Designing a minibinder against a Shewanella type III secretion system chaperone

Target sequence: MYKDDFIAQLRLELGNPALAFNSDNVCRLVIDNQLVIDLEWLDDDALYMYSDIGHSQLLSKEQLTLLLEANAFGQGTGKACIAINNQHVTLQQLLSNEALNIANFTGELELLIAHALQWQNHLLTRSNINSNETVT

Starting binder, 76 residues: PSVVERRVYEYAAELEEIFGAPVTVERKDGNYRLTIALPDENLLIVVRPPEDPDGPLPPAIYPPGDESDYQYVNRR

Here is the predicted structure of the unmutated complex.
């Protein structure tokens, strides 16, 4: 699938006619004002999907260990993996060009969104930033 | 200020303490945007106001980079 064909189909599928890859081949999606998913078109016509789910300064060593355990055989990440890059905790998934049709992409995107939201809620809801805001 | 807005500013003060860096708060597109001025990046945390003013304030971390490239999608 060509990059321009993919993005044209994505505009229709997501209902946003302005969707585009920028000069770095990234399409940055803000989903429901809750989550950002980056779509990066690679040189071999594969698609890299990734999202920030945390930051190492916000997380305990126990939470970081849990994230590594979640990678074990995909039990907490599905087809994605969790990594740390420059202190950002990311959930990442590669789709080969052979897997790029709009129906398969849509299914994989929905699964990535679900995992990313689940991890954000799990990690951030238990942080002292959220839990100490209100005393009732 | 509203209960939610006061809670967001308290959140920003906690973030300043955690990161040891200045945090600015901006209301935009119905959300609160907390920018943490780190030496190597501006870390953006977005708080969606809860329907219940006393409910949790779950933050979302937006990736580093040019937020002018953000493209909004609403699922149903």
């Amino acid at each position: 699938m060509y990059k321009d064909d993919f993005i044209a189909q994505l505009r229709l599928e997501l209902g946003n006619p302005a969707l585009a890859f920028n000069s770095d081949n990234v399409c940055r999606l803000v989903i429901d004002n809750q989550l950002v998913i980056d779509l990066e078109w690679l040189d071999d016509d594969a698609l890299y999907m990734y999202s920030d789910i945390g930051h190492s300064q916000l997380l305990s060593k126990e939470q970081l260990t849990l994230l590594l355990e979640a990678n074990a055989f995909g039990q907490g990440t599905g087809k994605a993996c969790i990594a740390i890059n420059n202190q950002h905790v990311t959930l990442q998934q590669l789709l080969s060009n052979e897997a790029l049709n709009i129906a398969n992409f849509t299914g994989e995107l929905e699964l990535l969104i679900a995992h990313a939201l689940q991890w954000q809620n799990h990690l951030l809801t238990r942080s002292n930033i959220n839990s100490n805001e209100t005393v009732t | 200020p509203s209960v939610v807005e006061r809670r967001v500013y308290e959140y920003a003060a906690e973030l300043e303490e955690i990161f040891g860096a200045p945090v600015t708060v901006e209301r935009k597109d119905g959300n609160y945007r907390l920018t943490i001025a780190l030496p190597d990046e501006n870390l953006l945390i977005v708080v969606r106001p809860p329907e219940d003013p006393d409910g949790p304030l779950p933050p979302a971390i937006y990736p580093p980079g040019d937020e002018s490239d953000y493209q909004y999608v609403n699922r149903r």

The target is a type III secretion system chaperone from Shewanella, or possibly one domain of it. In the starting complex, binder Gln71 and Val73 pair backbone to backbone with the target segment from Arg28 to Asp32. The binder loop carrying Pro59, Ile61, Tyr62 and Pro63 lies across the target's sheet and reaches its Leu124. Binder Ile18, Phe19 and Leu43 cover a patch formed by target His55, Gln57 and Leu58, while binder Glu41 hydrogen bonds to target His88. All structures and changes in binding here are computed, not measured.

Each variant is made from the current lead, initially the starting design, and every swap is in the binder.

Tyr70Arg with Val73Ile comes out about level in the prediction, so neither is kept. Arg70 rests against target Arg28 and Val30 as the tyrosine did, but brings like charges together. The larger Ile73 additionally reaches target Asn16, while binder Gln71 loses its hydrogen bond to the backbone of target Leu19. Gains and losses may cancel.

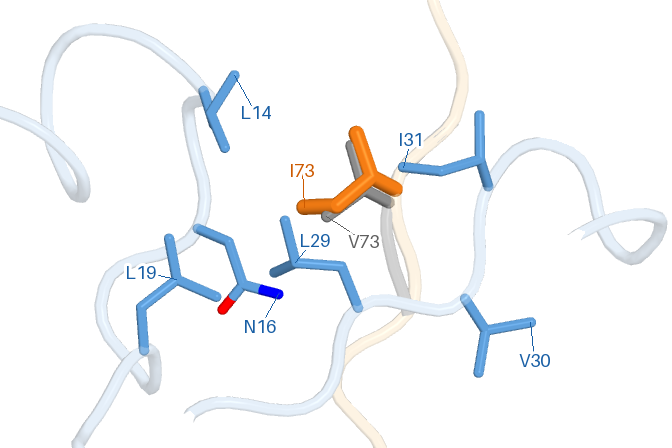
Val73Ile near target Leu14, Asn16 and Ile31, with the old side chain gray, the new one orange and target residues blue. In every panel, a dashed line is a polar contact in that particular model; some don't hold up in repeat predictions, and the text doesn't count them.

Gly65Arg is expected to be a weaker binder. The glycine only grazes target Arg28, whereas the arginine lies against target His88 and the binder shifts. Despite new contacts nearby, binder Ile18 leaves target Leu58 and binder Pro59 leaves target Leu124. The loop may need glycine's small size or flexibility to seat itself.

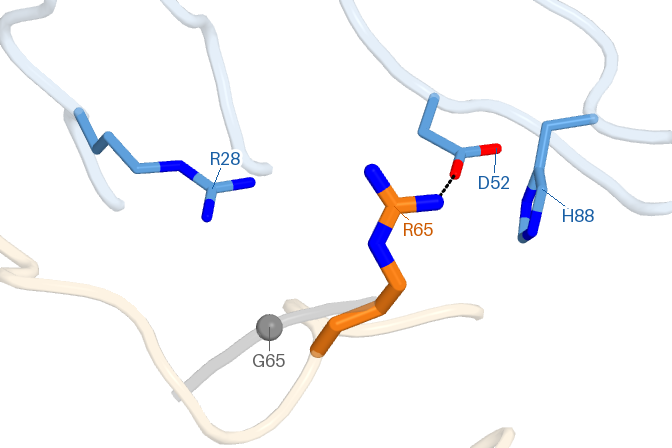
Gly65Arg with target Arg28, Asp52 and His88, the old binder overlaid on the new pose.

Together, Leu43Ser, Ile61Asn and Asn74His come out far behind in the prediction. In the current lead, Leu43 touches target His55, Ile61 covers target Asp52 and Gly54, and binder Asn74 is peripheral. The variant cannot be placed reliably on the target. Making hydrophobic contact residues polar is a plausible cause, though no swap is isolated.

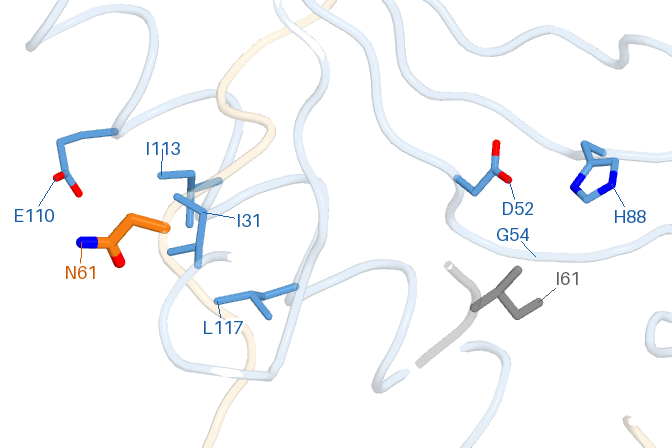
Ile61Asn overlaid on the earlier pose, with target Asp52, Gly54 and His88.

By the model, Tyr11Phe, Tyr62Phe and Gln71Glu make binding less likely. Residue 11 loses contact with target Ile129, and ring 62 moves from target Val30 and Val36 to the region of its Gly54 and Leu124. Glu71 keeps the strand pairing but loses the hydrogen bonds to the backbone of target Leu19 and Ala20, perhaps because a carboxylate, unlike an amide, cannot act as a donor.

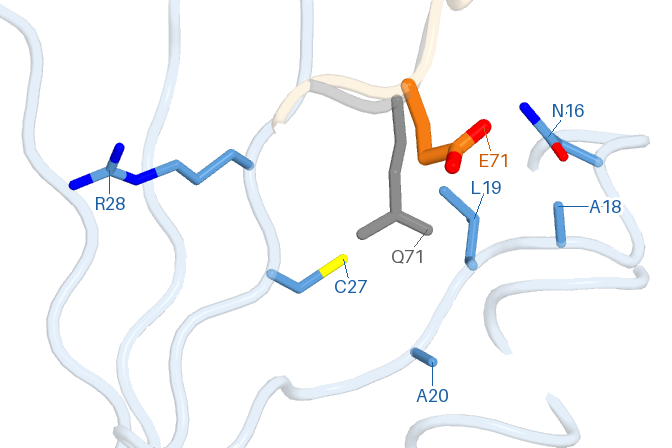
Gln71Glu with target Ala18, Leu19, Ala20 and Arg28.

Arg7Tyr alone falls behind in the prediction. Arg7 sits in the binder's first helix with no lasting target contact, and the tyrosine version yields no dependable complex, so contacts do not explain the result.

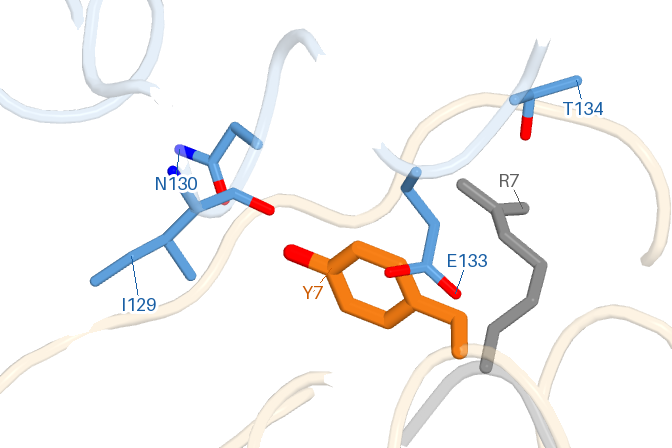
Arg7Tyr superimposed on the earlier pose, with target Ile129, Asn130 and Glu133.

With Leu57His, the design is expected to be a much weaker binder. This loop leucine has no regular partner on the target, yet the binding mode becomes uncertain with histidine. It might help shape the interface loop that follows it.

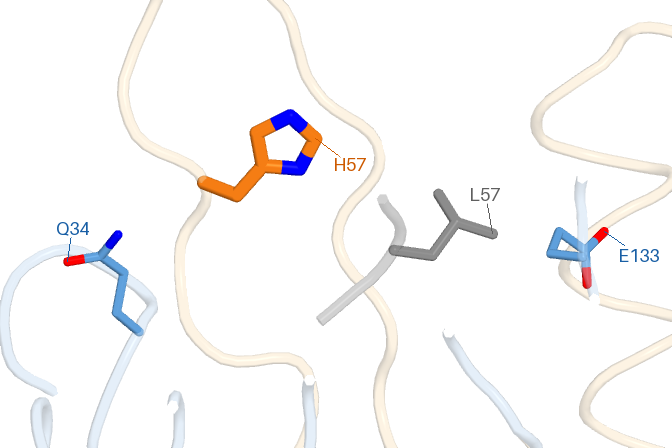
Leu57His set on the earlier pose, with target Gln34 and Glu133.

Phe19Trp plus Leu57Gln is far less likely to bind, by the model. Phe19 normally nestles against target His55, Gln57 and Leu58, and no trustworthy arrangement emerges for the variant. Tryptophan may be too bulky there, but another polar replacement for binder Leu57 could be enough by itself.

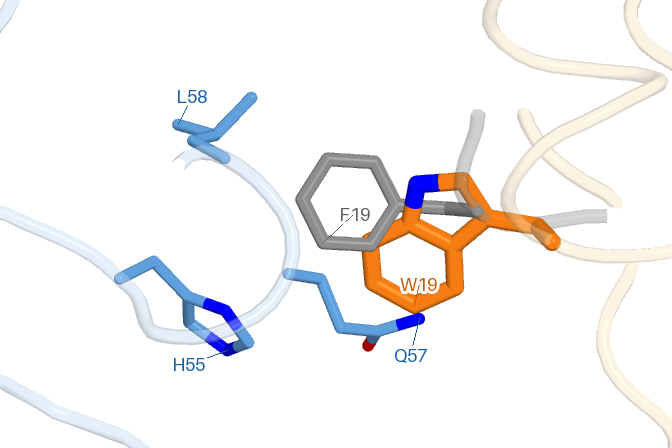
Phe19Trp overlaid on the earlier pose, with target His55, Gln57 and Leu58.

Arg48Glu comes out far ahead in the prediction and becomes the current lead. The loop arginine hydrogen bonds to the backbone of target Asp32, whereas glutamate bonds to target Asn33, whose amide is a natural donor for a carboxylate. Binder Tyr11 also gains a hydrogen bond to the backbone of target Leu124, and binder Ala60 meets target Gln34, suggesting that the whole binder seats better.

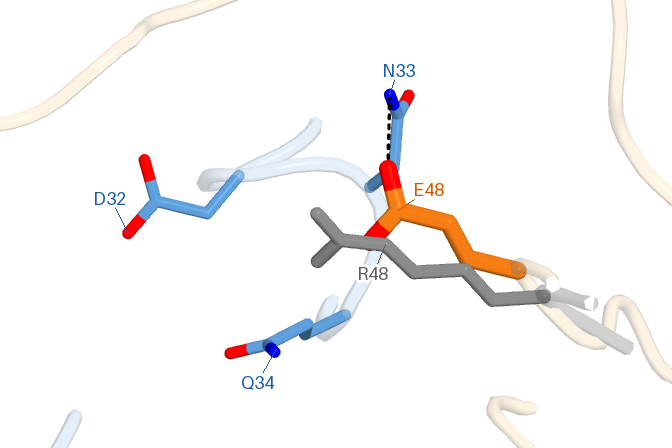
Arg48Glu with target Asp32, Asn33 and Gln34.

Adding Leu43Ile and Tyr72Lys is expected to give a much weaker binder. Ile43 still touches target His55. Lys72 keeps the backbone hydrogen bond to target Asn16 but gives up the tyrosine's contact with target Val30, and the newly gained contacts of binder Tyr11 and Ala60 disappear. A ring probably covers that valine better than a flexible, charged chain, although Leu43Ile may contribute.

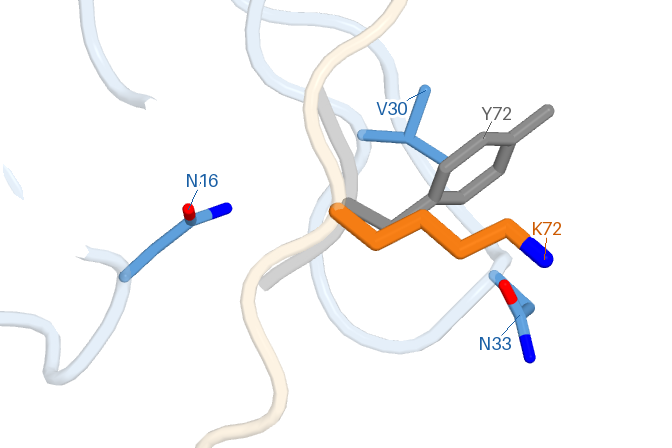
Tyr72Lys with target Asn16, Val30 and Asn33.

The prediction puts Glu14Leu with Ile61Arg far behind. Glu14 only brushes target Arg126, but Ile61 fits against target Asp52, Gly54 and Leu124 while its backbone bonds to target Gln120. The variant has no reliable placement. Despite the nearby aspartate, this spot may favor a compact hydrophobic residue over a long, charged one.

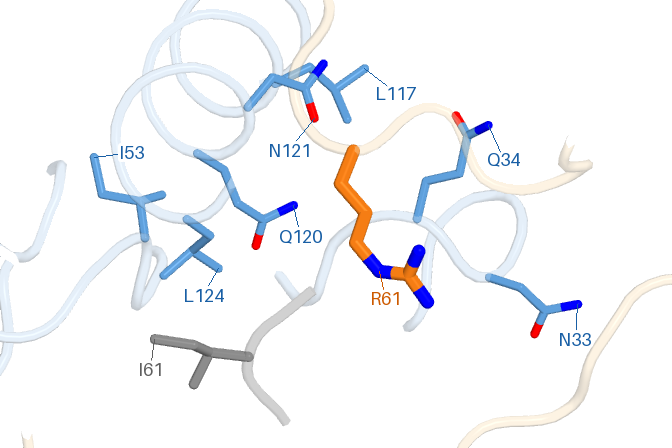
Ile61Arg superimposed on the earlier pose, with target Ile53, Gln120 and Leu124.

Glu14Leu, Glu41Asn and Ala60Leu leave the design far less likely to bind, by the model. In the current lead, Glu41 hydrogen bonds to target His88 and Ala60 sits against target Gln34. The new complex is too uncertain to read. Asparagine might fall short of the histidine, or leucine might crowd position 60, and Glu14Leu cannot be ruled out.

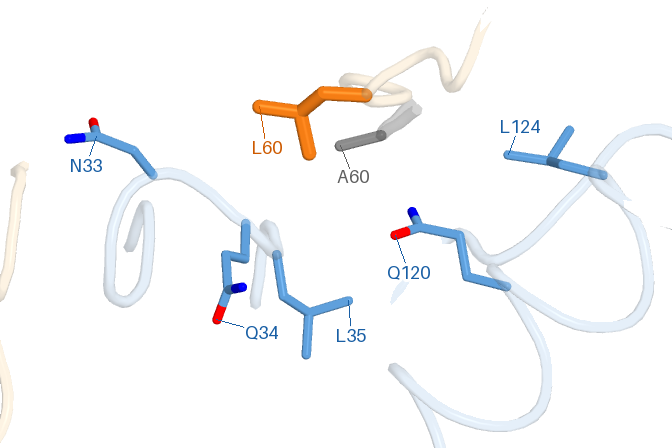
Ala60Leu with target Gln34, Gln120 and Leu124.

Combining Glu48Asn, Asp54Asn and Leu57Lys sends the design far behind in the prediction, with no well-defined complex. Of the original residues, only Glu48 has a steady partner, target Asn33. The variant both removes that favorable glutamate and puts a charge in place of binder Leu57, and either could account for the drop.

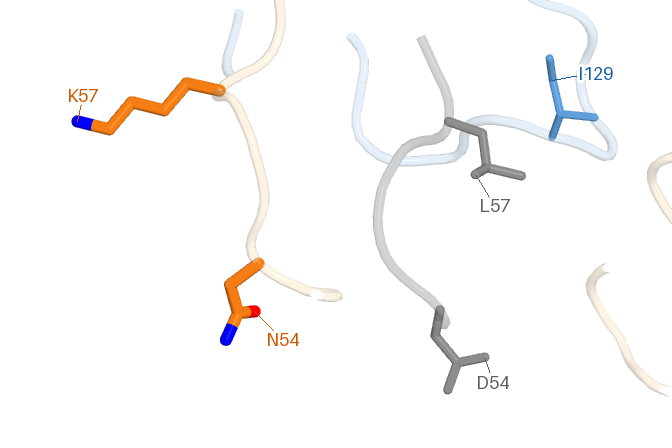
Leu57Lys and Asp54Asn overlaid on the earlier pose, with target Ile129.

Glu14Asp with Glu41Val is expected to bind much more weakly, and its position on the target is unresolved. The first swap shortens a peripheral side chain while keeping its charge. The second removes the group that hydrogen bonds to target His88, making it the likelier cause, though the two are not separated.

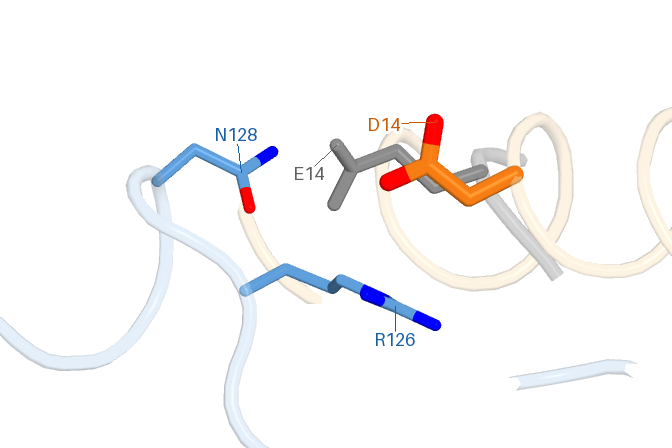
Glu14Asp set on the earlier pose, with target Arg126 and Asn128.

Asp54Leu with Arg75Leu is more likely to bind, by the model, and both join Glu48 in the current lead. Residue 54 has no lasting target contact before or after. Leu75 keeps the contact with target Ile31 and the backbone hydrogen bond to target Asp32, but loses the salt bridge to that aspartate and no longer reaches target Ile113. Leucine may suit its hydrophobic neighbor, but the contacts alone do not explain the gain.

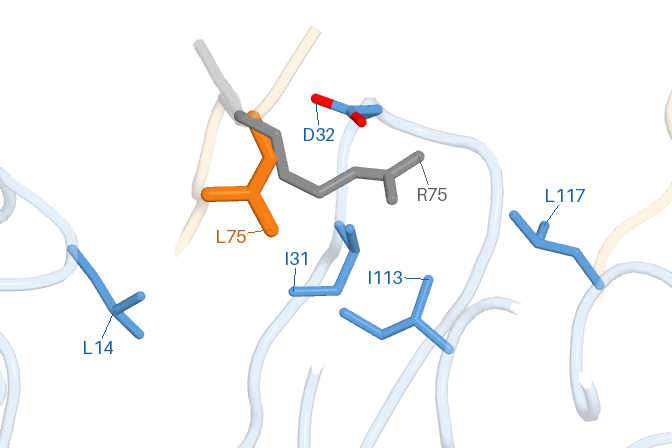
Arg75Leu with target Ile31, Asp32 and Ile113.

The variant carrying Asp69Glu, Val73Thr and Arg76His lands far behind in the prediction. Glu69 gains a hydrogen bond to target Asn22. However, the more polar Thr73 loses target Ile31, and His76 gives up the arginine's salt bridge and hydrogen bonds with target Asp32. Binder Tyr11 and Pro59 also lose their hydrogen bonds to target Leu124 and Gln120. These losses seem to outweigh the gains.

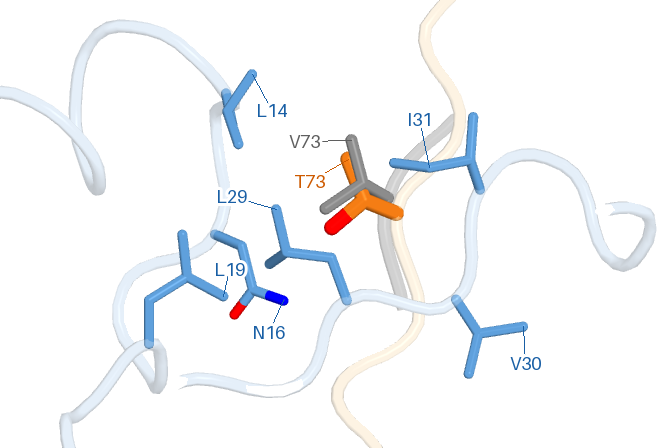
Val73Thr with target Leu14, Val30 and Ile31.

Tyr70Trp and Val73Ile together are expected to make a weaker binder. Trp70 keeps the tyrosine's partners, target Arg28 and Val30, and Ile73 adds target Asn16 and Leu29. Yet the hydrogen bonds from binder Tyr11 and Pro59 are lost again. Extra bulk along this stretch may disturb the fit elsewhere. Val73Ile was also in a variant that came out level, which casts some suspicion on the tryptophan.

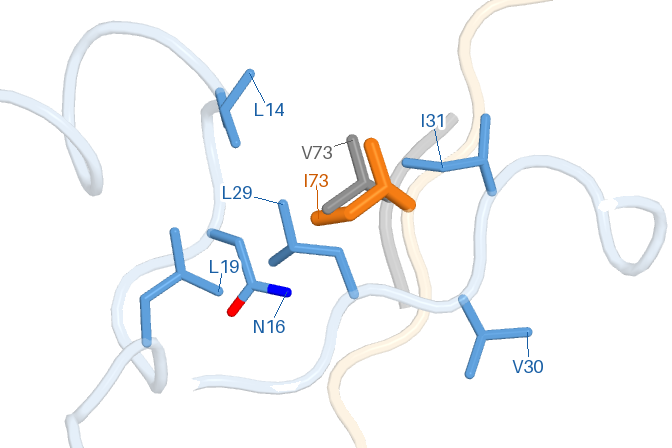
Val73Ile with target Leu14, Asn16, Leu29 and Ile31.

Asp40Asn, Pro58Arg and Asp66Pro come out ahead in the prediction and are all kept. These loop positions are marginal before and after: 40 skims target Gln87, 58 skims target Gln34 and Asn121, and 66 has no regular partner. Direct contacts therefore offer no explanation. Proline may stiffen the loop, or a less negative binder may suit this acidic target.

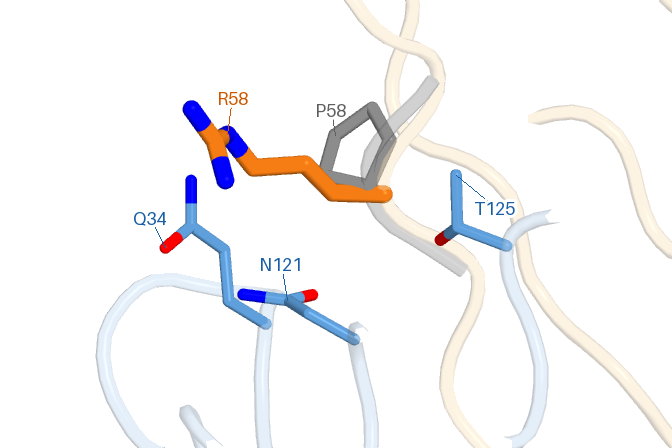
Pro58Arg with target Gln34, Asn121 and Thr125.

The best design overall carries Asp40Asn, Arg48Glu, Asp54Leu, Pro58Arg, Asp66Pro and Arg75Leu. It comes out far ahead of the start in the prediction, with a confidently modelled interface.

Final sequence: PSVVERRVYEYAAELEEIFGAPVTVERKDGNYRLTIALPNENLLIVVEPPEDPLGPLRPAIYPPGPESDYQYVNLR

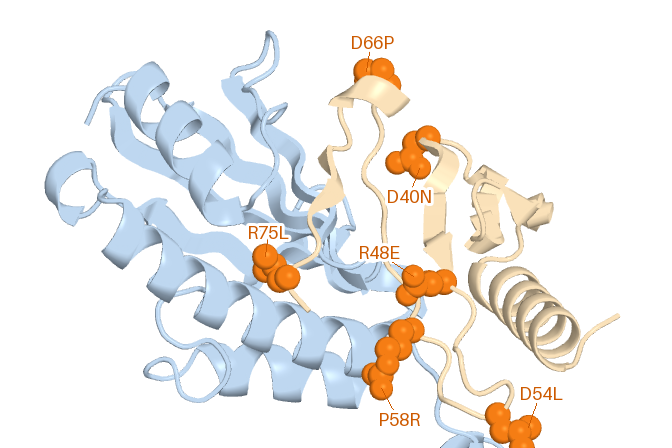
The final complex, target pale blue and binder pale orange, with side chains that differ from the start as orange spheres.

For this target, the predictions favor a binder that pairs a strand with the Arg28 to Asp32 segment. On the binder, that means an amide at Gln71, aromatic Tyr70 and Tyr72 over target Val30, a compact hydrophobic residue at 73, and Leu75 beside target Ile31. The rest of the interface is carried by the binder's Pro59 to Pro64 loop, with small Ala60, hydrophobic Ile61 and aromatic Tyr62, and by its nonpolar Ile18, Phe19 and Leu43 around target His55 and Leu58. The clearest single gain is glutamate at binder position 48, facing target Asn33. The favored designs also keep hydrogen bonds from binder Glu41 to target His88 and from binder Tyr11 to the backbone of target Leu124.

Single swaps argue for leaving binder Arg7, Leu57 and Gly65 alone, even though they hardly meet the target. With less certainty, because the swaps come in groups, the predictions disfavor polar or charged replacements at hydrophobic contacts and larger rings at binder positions 19 and 70.